# A nanobody against a RidA family protein

A tryptophan, the bulkiest of side chains, sat on a helix at the chosen site, with acidic residues beside it. The target was a RidA family protein from Actinomycetes, possibly a single domain of it, and the binder was a 112-residue nanobody. All structures and binding effects described here were computed, and none were measured.

Target sequence: MTITIETTPVDETGRLVHAEDATAQLCLAFARLESALAARGLGASAITGLLVRTCTPADPSDLADLVEEWLDGAPVPVDLVGVAHLALPGMLVELSAQVPFTHSDPDPKDRP

Starting binder: EVQLVESGGGLVQAGGSLRLSCVASGITFSTPILAWYRQPPGNERDWVATIMRRTATPADSVKGRFTVSRDNAKNTLYLQMNSLEPEDTATYYCWDFDEEIWGQGTLVTVSS

Numbering ran sequentially along each chain, without an antibody scheme. The target's Trp70 shared a helix with Asp65, Leu66 and Glu69, and Asp72 followed in a loop. Another helix supplied the residues from Thr23 to Ser35, with His18 and Asp21 in the loop before it.

Each mutant was built on and compared with the reference, the best design up to that point. All substitutions were in the binder.

## T55E + F97Y

Binder Thr55 (CDR2) lay against target Leu66 and hydrogen-bonded to Glu69, while binder Phe97 (CDR3) rested on target Ala31, Glu34 and Ser35. With both substitutions present, the predicted hold loosened greatly. No reliable pose emerged. A new carboxylate may have repelled target Glu69, but the tyrosine could also have been responsible.

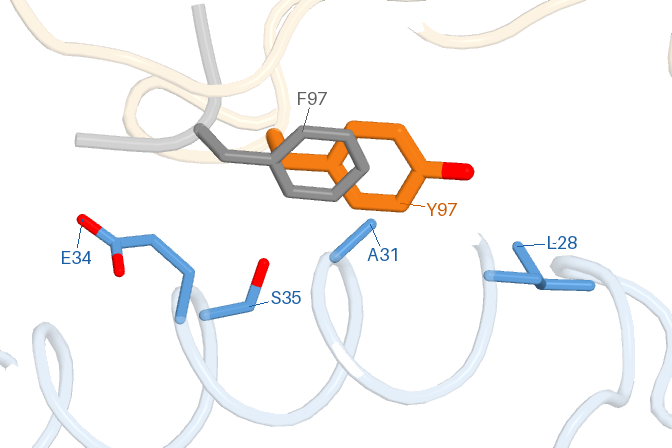
F97Y near target Leu28, Ala31, Glu34 and Ser35, with the old side chain gray, the new one orange and target residues blue. In every panel, a dashed line is a polar contact in that particular model; the text goes by what most predictions agree on, which may be fewer bonds.

## R54H + E100V

Binder Arg54 (CDR2) hydrogen-bonded through its backbone to target Glu69, and binder Glu100 (CDR3) grazed target Ser35, Ala38 and Ala39. The mutant was predicted to bind less strongly. Its placement was uncertain. Losing a positive charge beside an acidic patch was one possible cause.

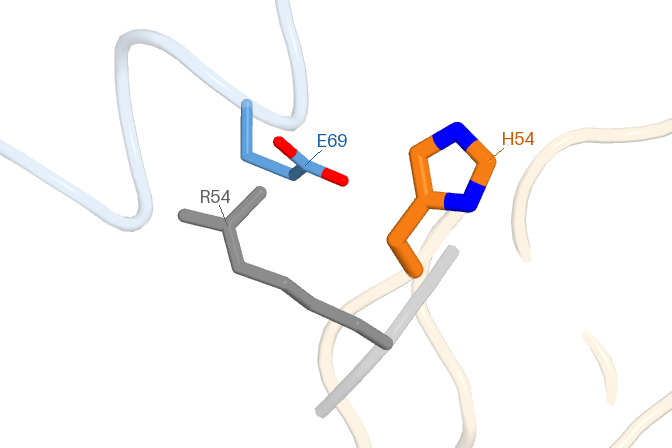
R54H beside target Glu69.

## T31K

Binder Thr31 (CDR1) only brushed target Glu34. Carrying T31K, the binder was expected to attach about as firmly as before. The lysine also just brushed Glu34 and formed no salt bridge, suggesting that a nearby opposite charge was not enough. The reference stayed.

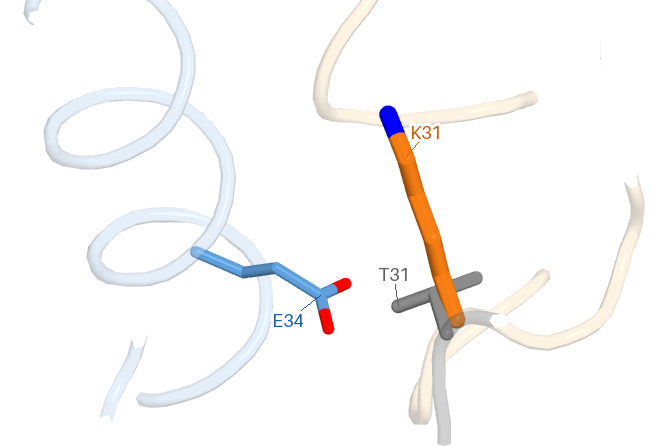
T31K beside target Glu34.

## F97V

Binder Phe97 covered target Ala31, Glu34 and Ser35. F97V was a predicted downgrade to binding. The mutant could not be placed with confidence. Valine kept the nonpolar character but probably lacked the ring's reach and broad face.

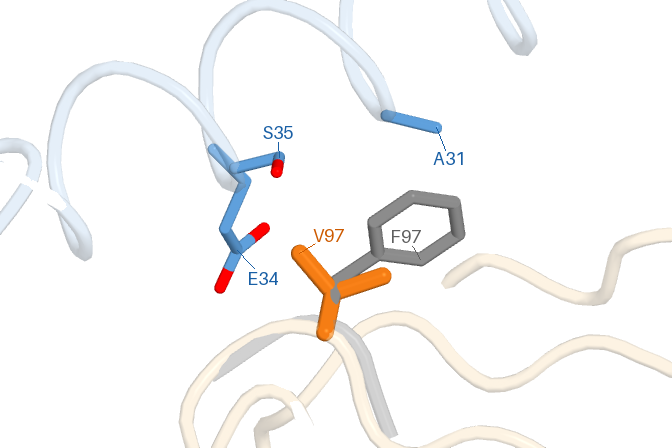
F97V laid onto the earlier design's pose, with target Ala31, Glu34 and Ser35.

## T55K + D98Y

Binder Thr55 touched target Leu66 and Glu69, and binder Asp98 (CDR3) sat close to the like charge of target Glu34. With this pair in place, the modelled hold tightened, and the mutant became the reference.

The pose shifted. Binder Lys55 lay along target Leu66 and Glu69, with a backbone hydrogen bond to the latter, and binder Tyr98 covered target Glu34 and Ser35. Binder Tyr37 gained a hydrogen bond to target His18, and binder Arg54 and Glu100 formed salt bridges with target Asp72 and Arg32, respectively. Binder Arg53 lost its own bridge to Asp72. Both substitutions plausibly suited the acidic surface, one adding positive charge and the other removing a repulsion, but neither was tested alone.

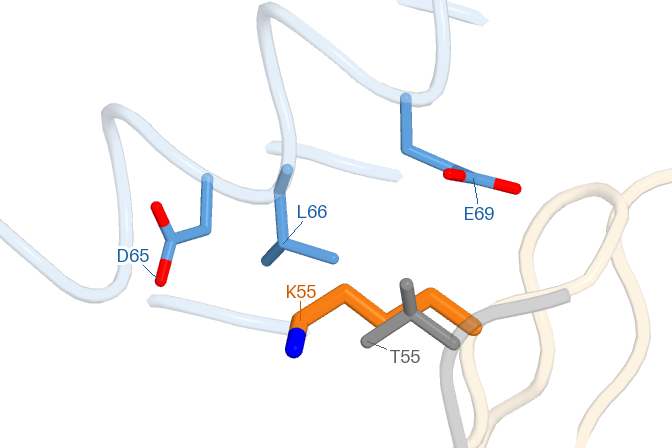
T55K with target Asp65, Leu66 and Glu69, the old binder laid onto the new pose.

## R53N

Binder Arg53 (CDR2) hydrogen-bonded to the backbone of target Glu69 and Trp70 and leaned on both, as well as on Asp72. The R53N mutant bound less strongly in the prediction. Asparagine kept only the contacts with Glu69, so a short, neutral side chain apparently could not span this patch.

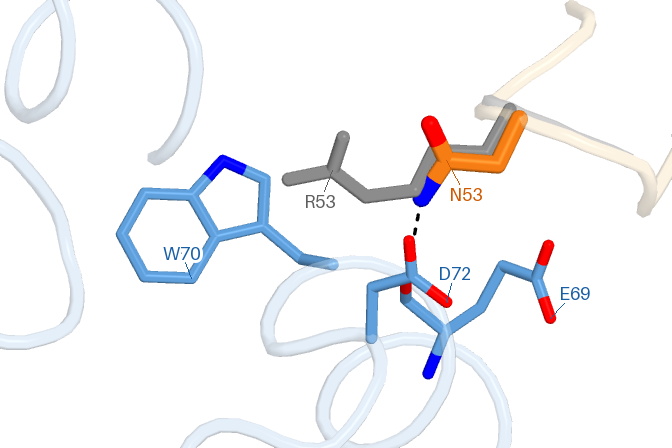
R53N with target Glu69, Trp70 and Asp72.

## F97L + Y98H

In the shifted pose, binder Phe97 sat on target Ala24, Cys27 and Leu28, and binder Tyr98 on target Glu34 and Ser35. Carrying both substitutions, the binder was predicted to attach less firmly. Leu97 reached only target Ala31, and His98 skimmed target Ser35 and Ala38. The links to target His18 and Arg32 from binder Tyr37 and Glu100 disappeared. Vacating the ring's nonpolar patch was a likely cost, though the pair was not separated.

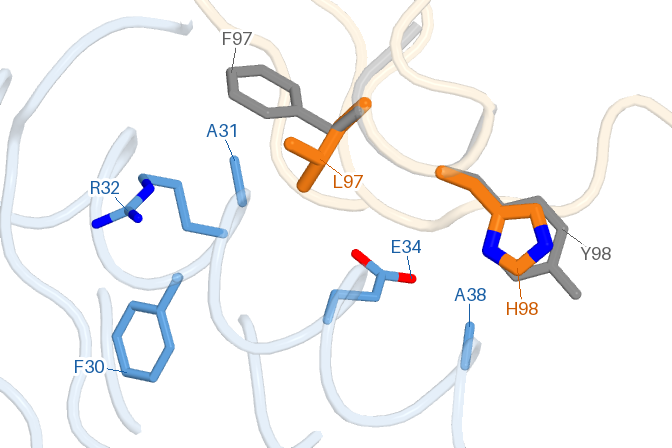
F97L + Y98H with target Phe30, Ala31, Arg32, Glu34 and Ala38, the old binder laid onto the new pose.

## M52E

Binder Met52 (CDR2) nestled against target Cys27, Phe30 and Trp70. M52E came out as a severe downgrade to computed binding. No dependable pose remained. A carboxylate would be costly to bury among these nonpolar side chains, especially near target Glu69.

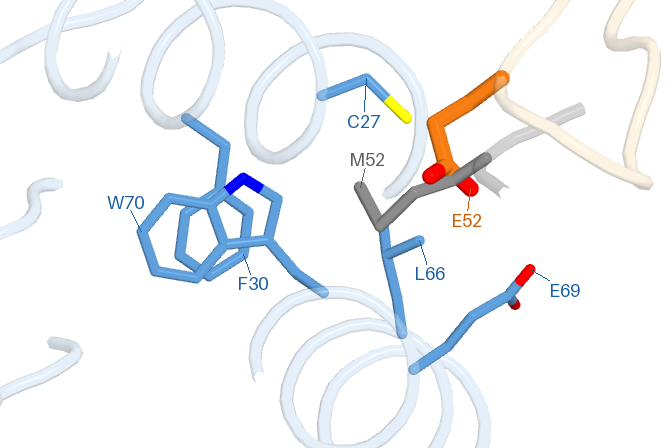
M52E with target Cys27, Phe30, Leu66, Glu69 and Trp70.

## R53K + Y98H

Binder Arg53 spanned target Glu69, Trp70 and Asp72, while binder Tyr98 covered target Glu34 and Ser35. With these substitutions, the predicted hold tightened, and the mutant became the reference.

Lys53 stayed against target Glu69 and Trp70 and kept the hydrogen bond to the Trp70 backbone. His98 touched target Ala31 and hydrogen-bonded to Glu34, which binder Phe29 now also reached. The new bond may have helped, although the same histidine had not made it alongside F97L, and the lysine's share was unknown.

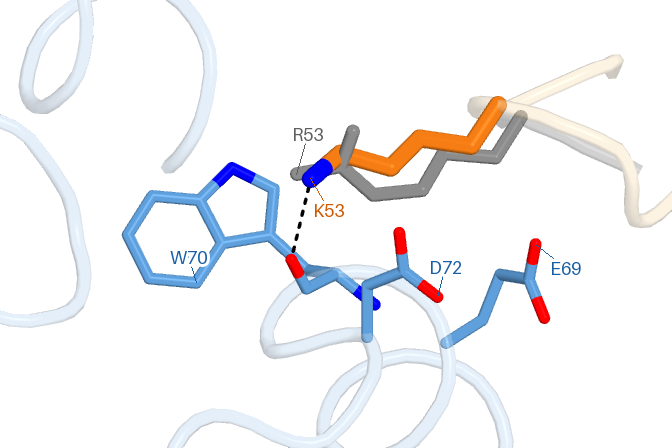
R53K with target Glu69, Trp70 and Asp72.

## K53S + K55R

Binder Lys53 contacted target Glu69 and Trp70, and binder Lys55 contacted target Asp65 and Glu69. The mutant was expected to bind less strongly. Ser53 hardly reached the target, and Arg55 kept Glu69 but not Asp65. Binder Arg54 also lost its backbone bond to Glu69. The result fitted a need for length and positive charge at position 53, without clearing K55R.

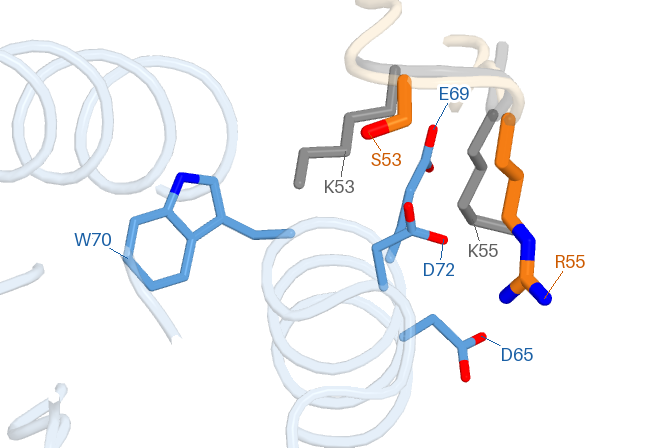
K53S + K55R with target Asp65, Glu69, Trp70 and Asp72.

## R54Y + F97I

Binder Arg54 made a backbone hydrogen bond to target Glu69, and binder Phe97 lay on target Ala24, Cys27 and Leu28. Carrying this pair, the binder attached far less firmly in the model. The pose was unresolved, leaving open whether the lost charge or the lost ring at 97 mattered more.

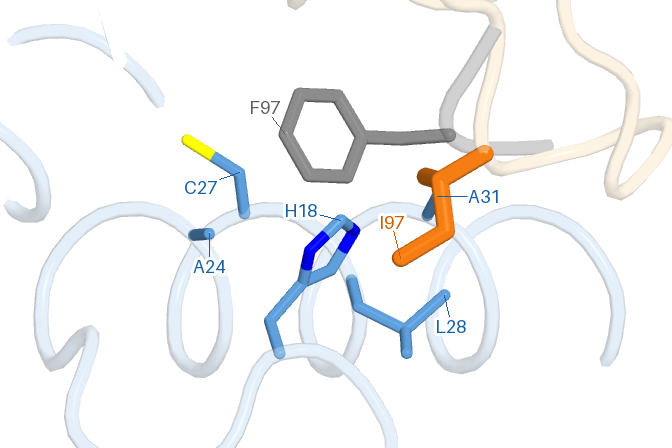
F97I laid onto the earlier design's pose, with target His18, Ala24, Cys27, Leu28 and Ala31.

## F29V

Binder Phe29 (CDR1) leaned on target Glu34. F29V was roughly neutral for predicted binding, and the reference was kept. Valine made no lasting contact with the target, so the ring's contact with this charged residue had probably been worth little.

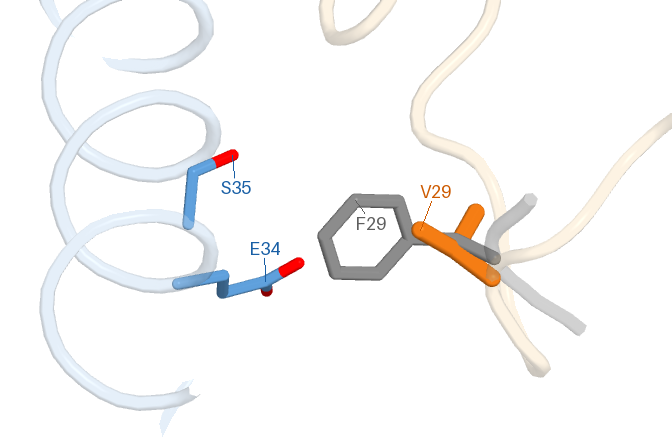
F29V near target Glu34 and Ser35.

## M52R

Binder Met52 sat among target Phe30, Leu66, Glu69 and Trp70. With M52R present, the computed hold loosened sharply. Arginine formed a salt bridge with target Glu34 and hydrogen bonds to the backbone of Glu69 and Trp70, but left Phe30 and Leu66. The polar contacts apparently did not repay the lost nonpolar packing. Both signs of charge had now fared badly here.

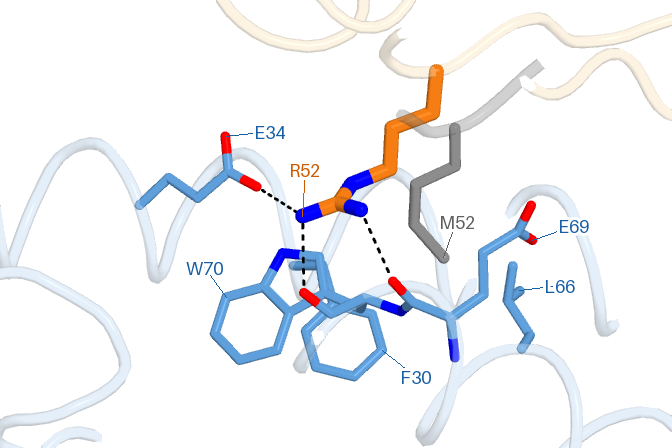
M52R with target Phe30, Glu34, Leu66, Glu69 and Trp70.

## F97Y + E100Y

Binder Phe97 rested on target Ala24, Cys27 and Leu28, while binder Glu100 touched target Leu28 and formed a salt bridge with Arg32. The mutant was predicted to bind much less strongly. Tyr97 lost target Ala24, and Tyr100 gave up the bridge, reaching target Asp11 and the Val10 backbone instead. Binder Tyr37 lost its bond to target His18. The missing bridge, a hydroxyl on a nonpolar patch, or both could have been responsible.

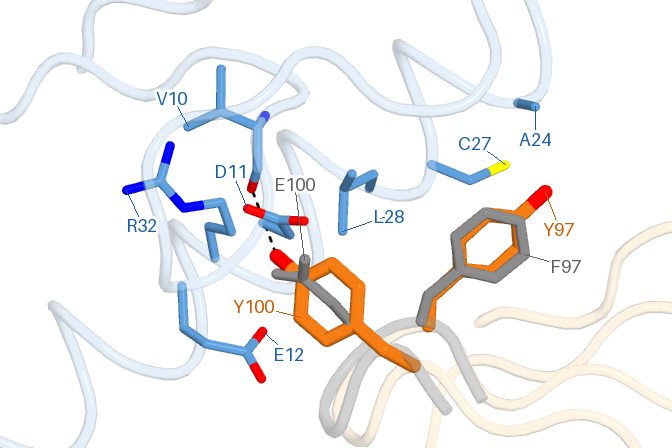
F97Y + E100Y with target Val10, Asp11, Ala24, Cys27, Leu28 and Arg32.

## R54Y + F97E

Binder Arg54 was bonded through its backbone to target Glu69, and binder Phe97 covered target Ala24, Cys27 and Leu28. Carrying both substitutions, the binder was expected to attach far less firmly. No trustworthy pose was found. Glutamate seemed ill suited to that nonpolar patch, though R54Y again confounded the reading.

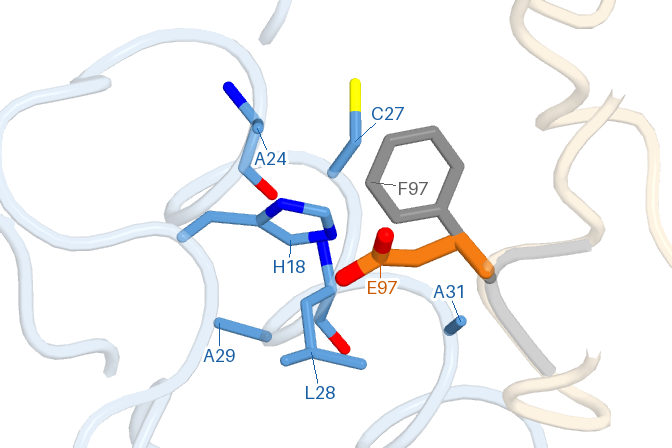
F97E laid onto the earlier design's pose, with target His18, Ala24, Cys27, Leu28 and Ala31.

## I33P + T50I

Binder Ile33 (CDR1) pressed on target Cys27, Phe30 and Ala31, and binder Thr50 (CDR2) grazed target Cys27. The pair amounted to a predicted downgrade. Pro33 kept only Ala31, while Ile50 reached target Thr23 and Cys27. The added packing may not have offset proline's shorter reach and constrained backbone.

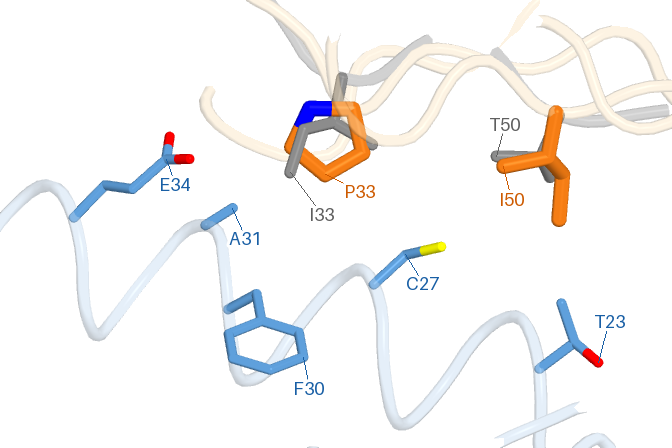
I33P + T50I with target Thr23, Cys27, Phe30, Ala31 and Glu34.

## K53R + F97H

Binder Lys53 lay on target Glu69 and Trp70, and binder Phe97 on target Ala24, Cys27 and Leu28. With both substitutions present, the modelled hold loosened greatly. Arg53 bonded to the backbone of Glu69 and Trp70, but His97 touched only target Ala31, and binder His98 lost its bond to target Glu34. Since earlier references had carried Arg53, the smaller, polar ring at 97 was the likelier cause.

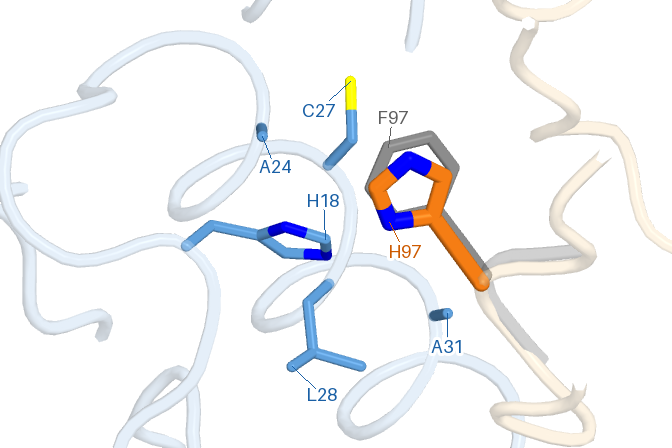
F97H with target His18, Ala24, Cys27, Leu28 and Ala31.

## M52L

Binder Met52 contacted target Phe30, Leu66, Glu69 and Trp70. The M52L mutant was predicted to bind more strongly and became the reference. Leucine kept Leu66, Glu69 and Trp70 but not Phe30, so the contacts alone did not explain the gain. A less flexible nonpolar side chain may have settled into place at lower cost.

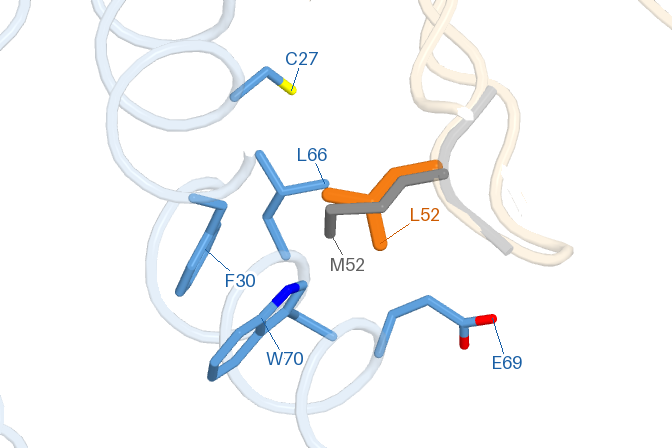
M52L with target Cys27, Phe30, Leu66, Glu69 and Trp70.

## P32R

Binder Pro32 (CDR1) had no persistent contact with the target. Carrying P32R, the binder attached less firmly in the prediction. Arginine made no stable contact either. Binder Phe29 lost target Glu34 and Ser35, and binder Ile33 lost target Phe30, which suggested that proline had been holding the loop in shape.

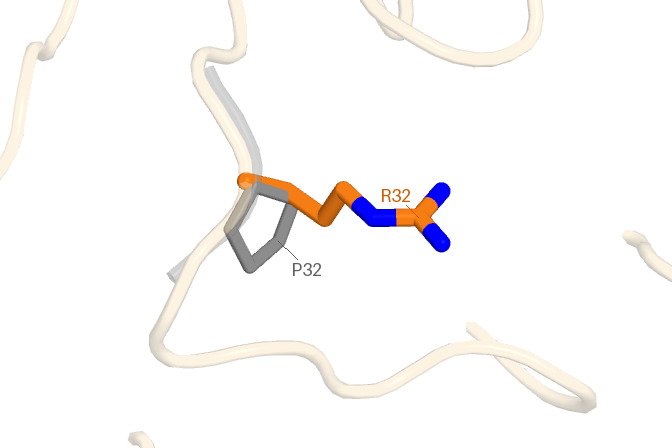
P32R, with no target residue close enough to be drawn.

## What the target favored

The best design was the M52L mutant, which differed from the start by M52L + R53K + T55K + D98H. It was predicted to bind far better than the starting binder, with a confidently modelled interface.

Final binder: EVQLVESGGGLVQAGGSLRLSCVASGITFSTPILAWYRQPPGNERDWVATILKRKATPADSVKGRFTVSRDNAKNTLYLQMNSLEPEDTATYYCWDFHEEIWGQGTLVTVSS

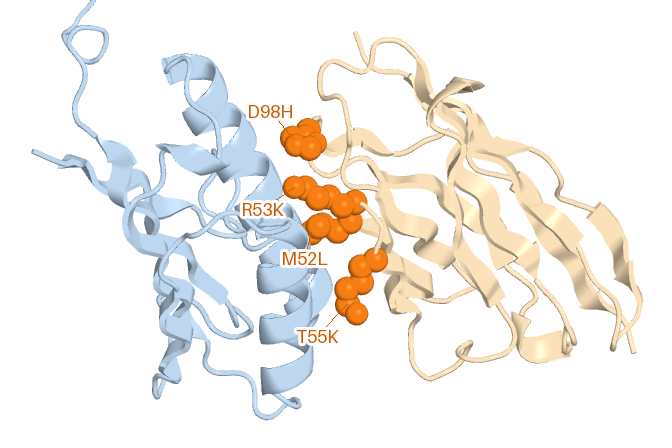
The final complex, with the target pale blue, the binder pale orange and the side chains that differ from the start as orange spheres.

The predictions favored a nonpolar center: binder Leu52 against target Leu66 and Trp70, binder Ile33 on target Cys27, Phe30 and Ala31, and binder Phe97 on target Ala24, Cys27 and Leu28. Every mutant lacking Phe97 did worse, although only valine was tested alone.

Around that center, they favored long, positive side chains at binder positions 53 to 55, facing target Asp65, Glu69 and Asp72. They also favored a neutral hydrogen-bonding residue such as binder His98 at target Glu34, and binder Glu100 opposite target Arg32. Most of this evidence came from paired substitutions. Binder Tyr37, Trp95 and Trp102 surrounded target His18 but were never varied, while positions 29 and 31 each tolerated the replacement tried.

The predictions argued against either charge at binder position 52, short side chains at 53, replacing Phe97 or Pro32, and, less certainly, acids facing the target's glutamates.